# Fitting a nanobody to the sulfur reduction protein DsrE

A surface that mixes oily side chains, charged groups and an exposed strand edge poses a chemical problem: a binder must cover the nonpolar parts while leaving the polar groups with partners or access to water. The site here is such a surface, formed largely by helices and strands of the sulfur reduction protein DsrE from a Thermoproteota archaeon.

Target sequence: MKRLVVYLAAPPYTSQLAEIALDICEKALDKGYDVCLFLYMDGVHLPKRGQRPLCLPNAERRLSTLIARGLRVFSCARCAGARGYGSSGYVHGVEVSSIYKLPELLKSGAKLIALGE

Starting nanobody: QVQLVESGGGSVQAGGSLRLSCVASGDTDSIWNVGWFRQAPGKEREGVAALFKKDGGTYYADSVKGRFTVSLDNAKNTVYLQMNSLKPEDTALYYCAAIVRTGRSPYYSIYDRYWGQGTQVTVSA

The two are predicted to dock like this:
Amino acid sequence: MKRLVVYLAAPPYTSQLAEIALDICEKALDKGYDVCLFLYMDGVHLPKRGQRPLCLPNAERRLSTLIARGLRVFSCARCAGARGYGSSGYVHGVEVSSIYKLPELLKSGAKLIALGE
Amino acid sequence: QVQLVESGGGSVQAGGSLRLSCVASGDTDSIWNVGWFRQAPGKEREGVAALFKKDGGTYYADSVKGRFTVSLDNAKNTVYLQMNSLKPEDTALYYCAAIVRTGRSPYYSIYDRYWGQGTQVTVSA
């Protein structure tokens, strides 16, 4: 099974980047990839519990649906901690880990798609 | 394209030190992350240390934390791994590795992993 790592450094609801990242994850899951989403900088806001977007698609609900389909989600511990997050502030199934996880996920020649730098 | 050439491997007694170098050439501005992996005989390749070029952040495997230091000399496009207090368990083929941008669009960038050929480190008891 081929792995695709999607890296997101942009928050939901500010630009299209978070939605595009989730679109890529969904399409890759549809094609049978081992899909990993790594959240960095403001991307660590994506799995926050209790989001209430009025006129926008609910990113929390969408992410939870993809996790149930096998999406593996990692949130950078340093970035999350700086923003007040621990694992309890996140939807179920998100791993809070060091940025070192990213190179480890790529050790087997997986491709990386990065949004937001 | 990016090329990575390691050097500095060799044999040393336990407790000794070695400094590995990895010289990057080619499109080095496309390098996002550089790091070191190692593979002992009969074991899987494992991450040792990594450095992110954008912010200089460094990360280490628990087994080497406090003993190894990764650093970057931008002027020479060279990444170093200073290995102190070496143990026989550190014996392995050490690879330099980079994550390099190979494509982009208005919304995202695509990155691939590039590997060096490896340099042998042998630590005798």

All structures and outcomes here are computed rather than measured, so read every effect on binding as a prediction. Residues are numbered sequentially along each chain, without an antibody numbering scheme. Each variant is built on, and compared with, the best design so far.

## 1. F52L, D55S and D112E

Q: Do F52L, D55S and D112E reduce predicted binding?

A: Yes, they reduce it. In the binder's CDR2 loop, Phe52 rests against target Ile99 and Pro103, whereas leucine only grazes Ile99. Ser55 loses the aspartate's faint contact with target Tyr40. In CDR3, Glu112 meets target Lys111 without the salt bridge that aspartate makes. Any of these losses could contribute, and the starting design stays.

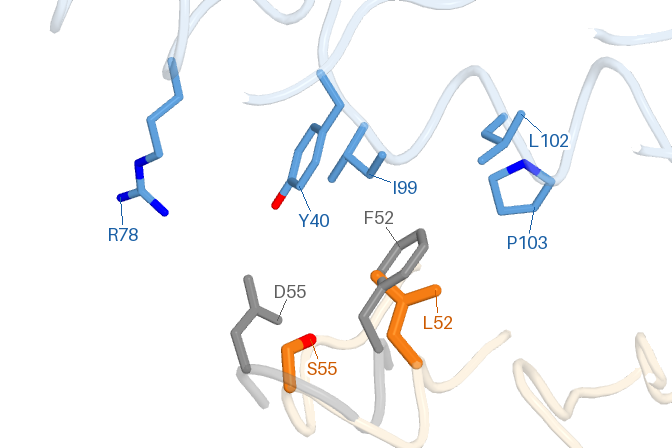
F52L and D55S near target Tyr40, Ile99 and Pro103, with old side chains gray, new ones orange and target residues blue. These views use one predicted model apiece and draw its polar contacts as dashes; only those that persist from model to model count as bonds in the text.

## 2. A50Y

Q: Does A50Y hurt the binder's modelled binding?

A: No, it helps. Ala50 in CDR2 hardly reaches target Pro103. Tyrosine lies along the target helix at Tyr100, Pro103 and Glu104 and hydrogen-bonds to Glu104. Its ring probably fills spare room while offering the acid a polar partner. A50Y is carried forward.

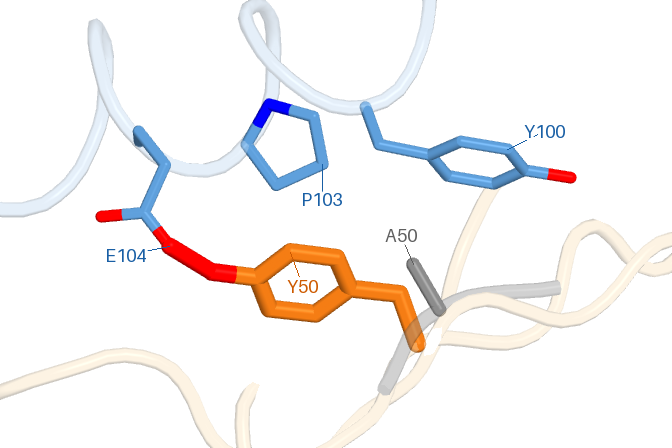
A50Y beside target Tyr100, Pro103 and Glu104.

## 3. N33I, Y107H and Y111F

Q: Would you expect N33I, Y107H and Y111F to loosen the binder's hold?

A: No, the predicted hold is about the same. Ile33 in CDR1 contacts target Pro103 more fully than asparagine, while binder Phe52 loses that contact. In CDR3, His107 keeps the tyrosine's contact with target Ile20 but loses Leu17. Phe111 preserves the backbone hydrogen bond to target Leu112 and the packing against Leu112 and Ala114. Gains and losses may cancel, and nothing is kept.

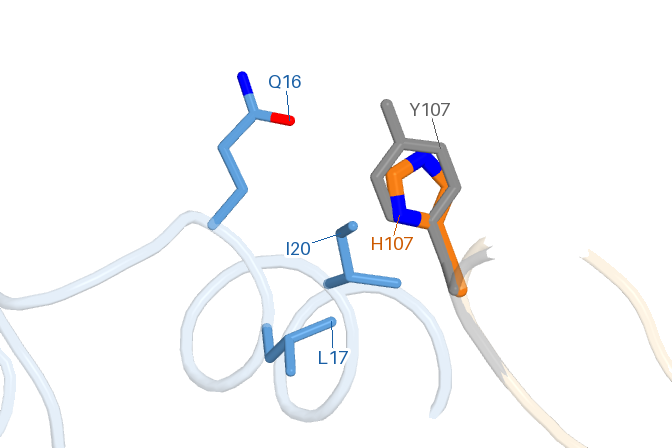
Y107H beside target Gln16, Leu17 and Ile20.

## 4. Y107G, Y108E and I110Y

Q: Do Y107G, Y108E and I110Y reduce computed binding?

A: Yes, sharply. Beforehand, CDR3 Tyr107 covers target Leu17 and Ile20, binder Tyr108 covers target Ile113 and Leu115, and binder Ile110 brushes target Leu112. The variant cannot be placed reliably, so its contacts are unknown. Lost nonpolar cover may matter, but no substitution can be singled out. All are dropped.

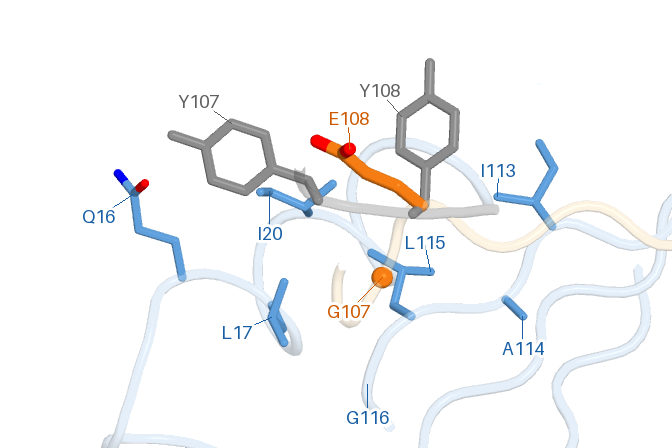
Y107G and Y108E laid onto the earlier design's pose, near target Leu17, Ile20, Ile113 and Leu115.

## 5. Y107D

Q: Does Y107D alone hurt predicted binding?

A: Yes, it hurts badly. A short, charged side chain replaces the ring that lies against target Leu17 and Ile20. No dependable bound arrangement emerges, so there are no new contacts to explain the loss. The substitution is not adopted here.

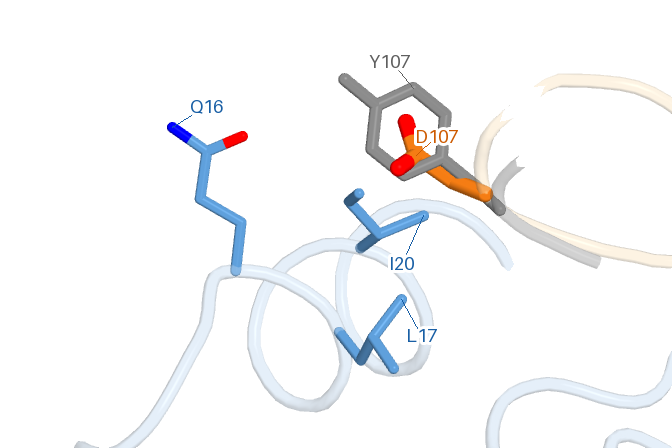
Y107D near target Gln16, Leu17 and Ile20.

## 6. N33F, Y107D and S109Y

Q: Would you expect N33F, Y107D and S109Y to loosen the hold?

A: No, they tighten the predicted hold greatly. Where binder Asn33 only skims target Pro103, phenylalanine spreads across Ile99, Tyr100, Leu102 and Pro103, a largely nonpolar patch suited to a ring. In CDR3, Asp107 retains target Ile20 but not Leu17, and Tyr109 keeps serine's backbone hydrogen bond with target Ala114. Binder Gly57 gains a backbone hydrogen bond to target Tyr100, while binder Phe52 leaves target Pro103.

Because Y107D alone fares so poorly, the gain presumably depends on Phe33, Tyr109 or both. All three substitutions are carried forward.

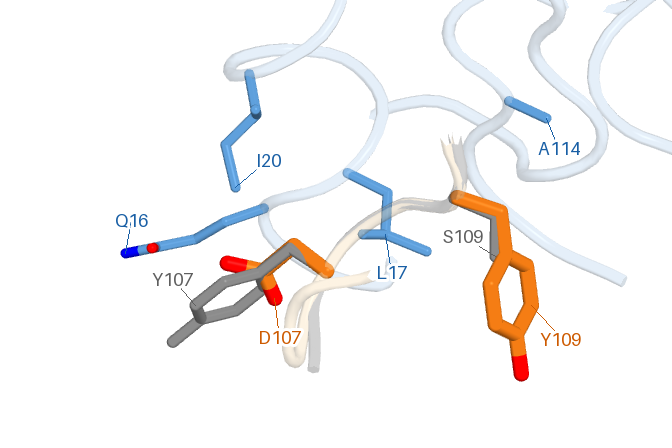
Y107D and S109Y with target Gln16, Leu17, Ile20 and Ala114.

## 7. G57I

Q: Does G57I reduce modelled binding?

A: Yes, by a wide margin. Ile57 in CDR2 keeps the backbone hydrogen bond to target Tyr100 and adds packing against it, and binder Tyr108 gains target Ile24. These contacts do not explain the loss. The loop may need a backbone shape that glycine adopts more easily. Gly57 stays.

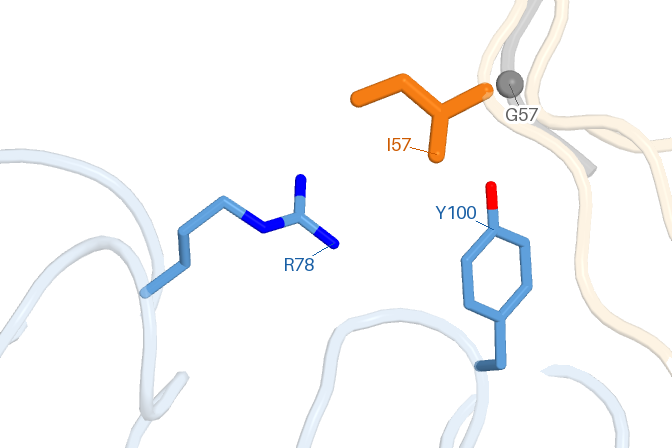
G57I beside target Arg78 and Tyr100.

## 8. G57F, D107W and Y111F

Q: Do G57F, D107W and Y111F hurt computed binding?

A: Yes, severely. Binder Phe57 keeps its backbone bond and reaches target Arg78, binder Trp107 adds target Leu17 to Ile20, and binder Phe111 preserves the tyrosine's contacts. Elsewhere, binder Trp32 loses target Leu102. The result fits a need for glycine at position 57, though this variant does not isolate it. None is kept.

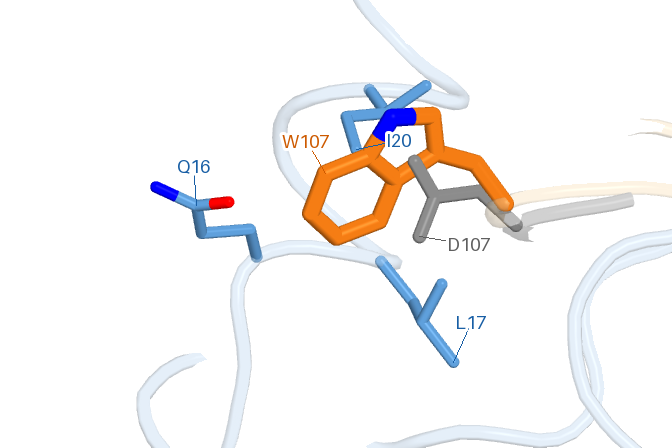
D107W beside target Gln16, Leu17 and Ile20.

## 9. F33Y, Y59R and Y111F

Q: Would you expect F33Y, Y59R and Y111F to loosen the hold?

A: Yes, the modelled hold loosens greatly. Binder Tyr33 trades phenylalanine's broad helix contact for a glancing touch on target Ile99. Arg59 in CDR2 still meets target Tyr100 and adds a hydrogen bond to Ser98, while binder Phe111 again preserves its contacts. A hydroxyl at position 33 may be hard to bury, but its effect is not separated from the others. All are discarded.

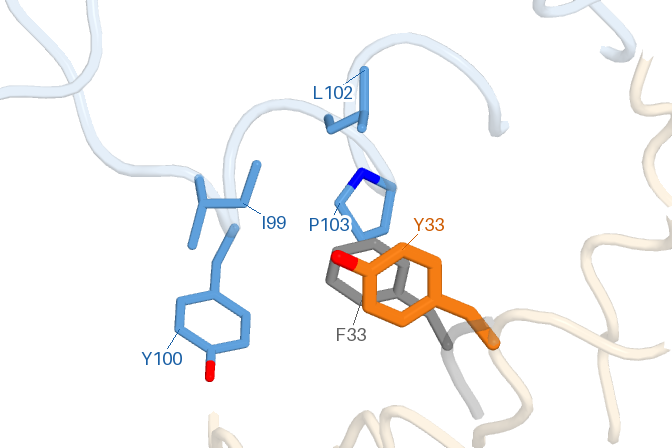
F33Y with target Ile99, Tyr100, Leu102 and Pro103.

## 10. Y50A, D107N and D112E

Q: Do Y50A, D107N and D112E reduce predicted binding?

A: Yes, steeply. Binder Ala50 gives up the tyrosine's helix contacts, including the hydrogen bond to target Glu104, and binder Phe33 loses target Tyr100 and Leu102. Binder Asn107 still meets target Ile20, and binder Glu112 keeps the salt bridge to target Lys111. New CDR2 contacts with target Tyr40 and Arg78 apparently fail to compensate. The best design so far stands.

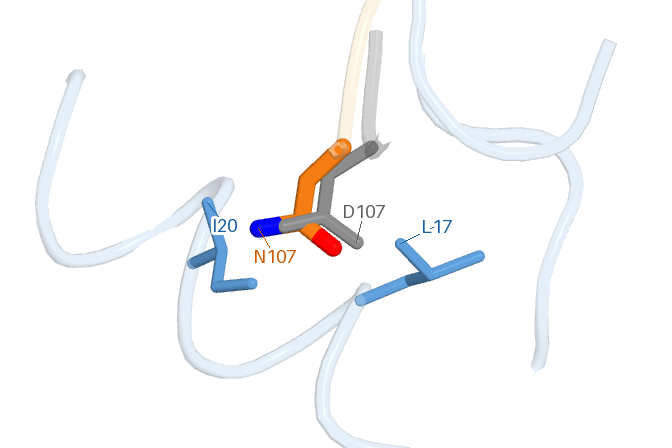
D107N beside target Leu17 and Ile20.

## 11. Y50A

Q: Does Y50A alone hurt modelled binding?

A: Yes, it hurts greatly. Alanine retains target Pro103 but loses Tyr100 and Glu104. Binder Phe33 also loses target Ile99, Tyr100 and Leu102, suggesting that Tyr50 both grips the helix and helps seat the binder's other ring. Tyr50 stays.

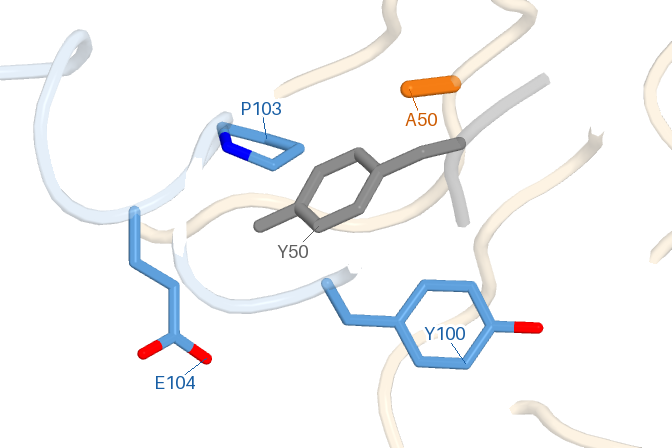
Y50A beside target Tyr100, Pro103 and Glu104.

## 12. Y59H, I99V and Y108V

Q: Would you expect Y59H, I99V and Y108V to loosen the hold?

A: Yes, the computed hold loosens. Binder His59 still lies against target Tyr100. In CDR3, Val99 keeps target Leu106 but loses Pro103, and Val108 keeps target Leu115 but loses Ile113. The shorter side chains plausibly cover less nonpolar surface, despite new contacts elsewhere with target Ile113 and Gly116. None is retained.

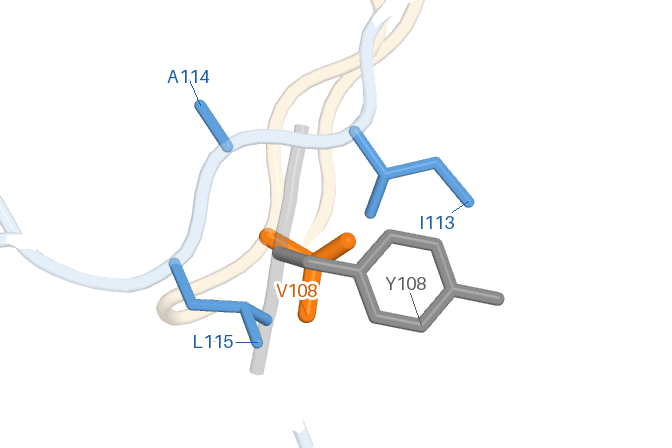
Y108V with target Ile113, Ala114 and Leu115.

## 13. Y50A, D107Y and R113Q

Q: Do Y50A, D107Y and R113Q reduce predicted binding?

A: Yes, heavily. Binder Ala50 again holds only target Pro103, and binder Phe33 loses target Ile99 and Tyr100. Restored Tyr107 covers target Leu17 and Ile20 and hydrogen-bonds to Gln16. In CDR3, Gln113 bonds to the target backbone at Leu106 and Ala110, where arginine bonds at Pro103. Losing Tyr50 could suffice, given variant 11. The set is dropped.

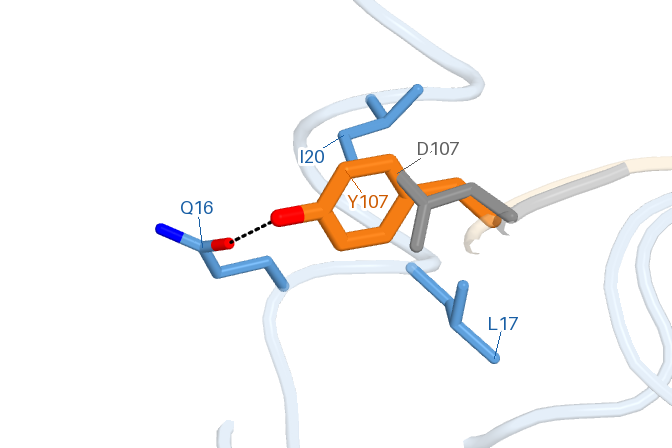
D107Y beside target Gln16, Leu17 and Ile20.

## 14. F52L, D112E and R113M

Q: Do F52L, D112E and R113M hurt computed binding?

A: No, they help. Binder Met113 exchanges arginine's hydrogen bond for packing against target Pro103, Leu106 and Lys107, whose hydrocarbon portions suit a flexible, nonpolar chain. Binder Leu52 only grazes target Ile99 and Tyr100, which phenylalanine covers, and binder Glu112 meets target Lys111 without the salt bridge. Binder Asp107 loses target Ile20.

F52L and D112E also occur in the unsuccessful variant 1, but both the background and the third substitution differ, so methionine's share remains uncertain. All three are carried forward.

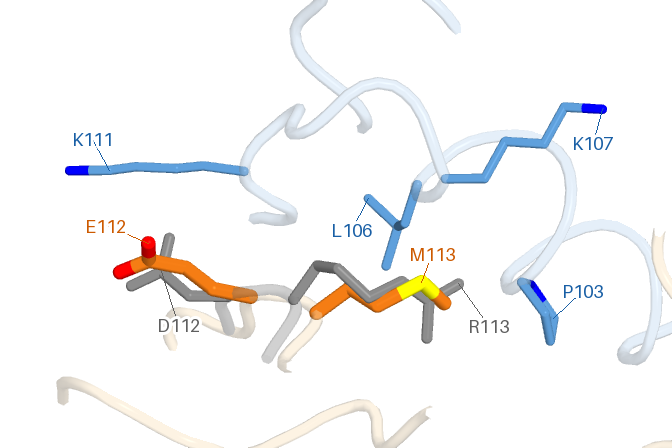
R113M and D112E with target Pro103, Leu106, Lys107 and Lys111.

## 15. T58I

Q: Would you expect T58I to loosen the hold?

A: No, the predicted hold is essentially unchanged. Both residues at this CDR2 position hydrogen-bond to target Tyr100 through the backbone, which may be why the side chain matters little. Thr58 stays.

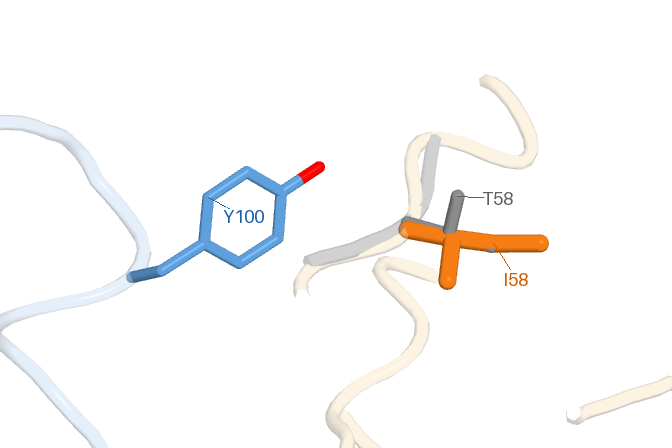
T58I beside target Tyr100.

## 16. Y108H

Q: Does Y108H reduce modelled binding?

A: No, it holds about level. Histidine, like tyrosine, lies against target Ile113 and Leu115, so a smaller ring seems sufficient to span them. Tyr108 stays.

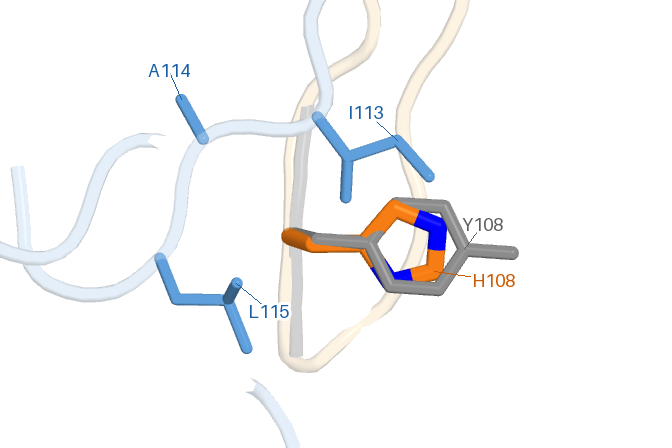
Y108H with target Ile113, Ala114 and Leu115.

## What this target wants from a binder

The best design overall is variant 14, which carries N33F, A50Y, F52L, Y107D, S109Y, D112E and R113M. It is predicted to bind far better than the start, with a confidently modelled interface.

Final nanobody: QVQLVESGGGSVQAGGSLRLSCVASGDTDSIWFVGWFRQAPGKEREGVAYLLKKDGGTYYADSVKGRFTVSLDNAKNTVYLQMNSLKPEDTALYYCAAIVRTGRSPDYYIYEMYWGQGTQVTVSA

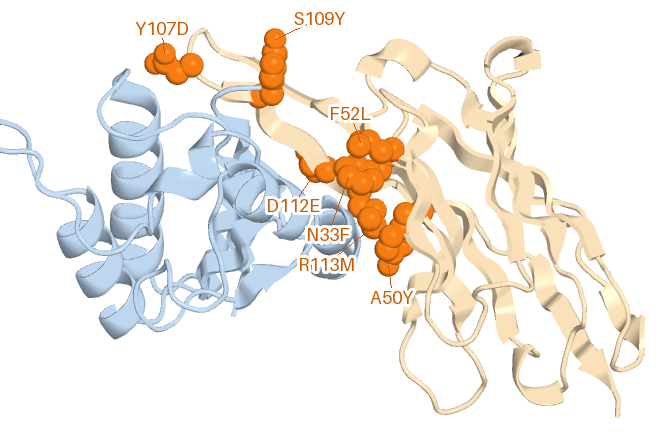
The final complex, with the target pale blue, the binder pale orange and side chains that differ from the start as orange spheres.

The predictions favor broad cover of the target helix from Ile99 to Lys107. The clearest evidence is for binder Tyr50, which combines ring packing with a hydrogen bond to target Glu104. Nonpolar Phe33 and Met113 on the binder cover the same helix, though each arrives with other substitutions, and binder Ile99 reaches more of it than valine does.

Along the target strand, the favored designs keep backbone hydrogen bonds from binder positions 109 and 111, a ring at 108, and binder Trp32 against target Tyr7 and Leu112.

The predictions argue against shrinking binder Tyr50 to alanine or adding bulk at Gly57 and, less certainly, against tyrosine at 33 or valines at 99 and 108. They also favor judging substitutions in context, since binder Asp107 is very costly alone yet is part of the best design.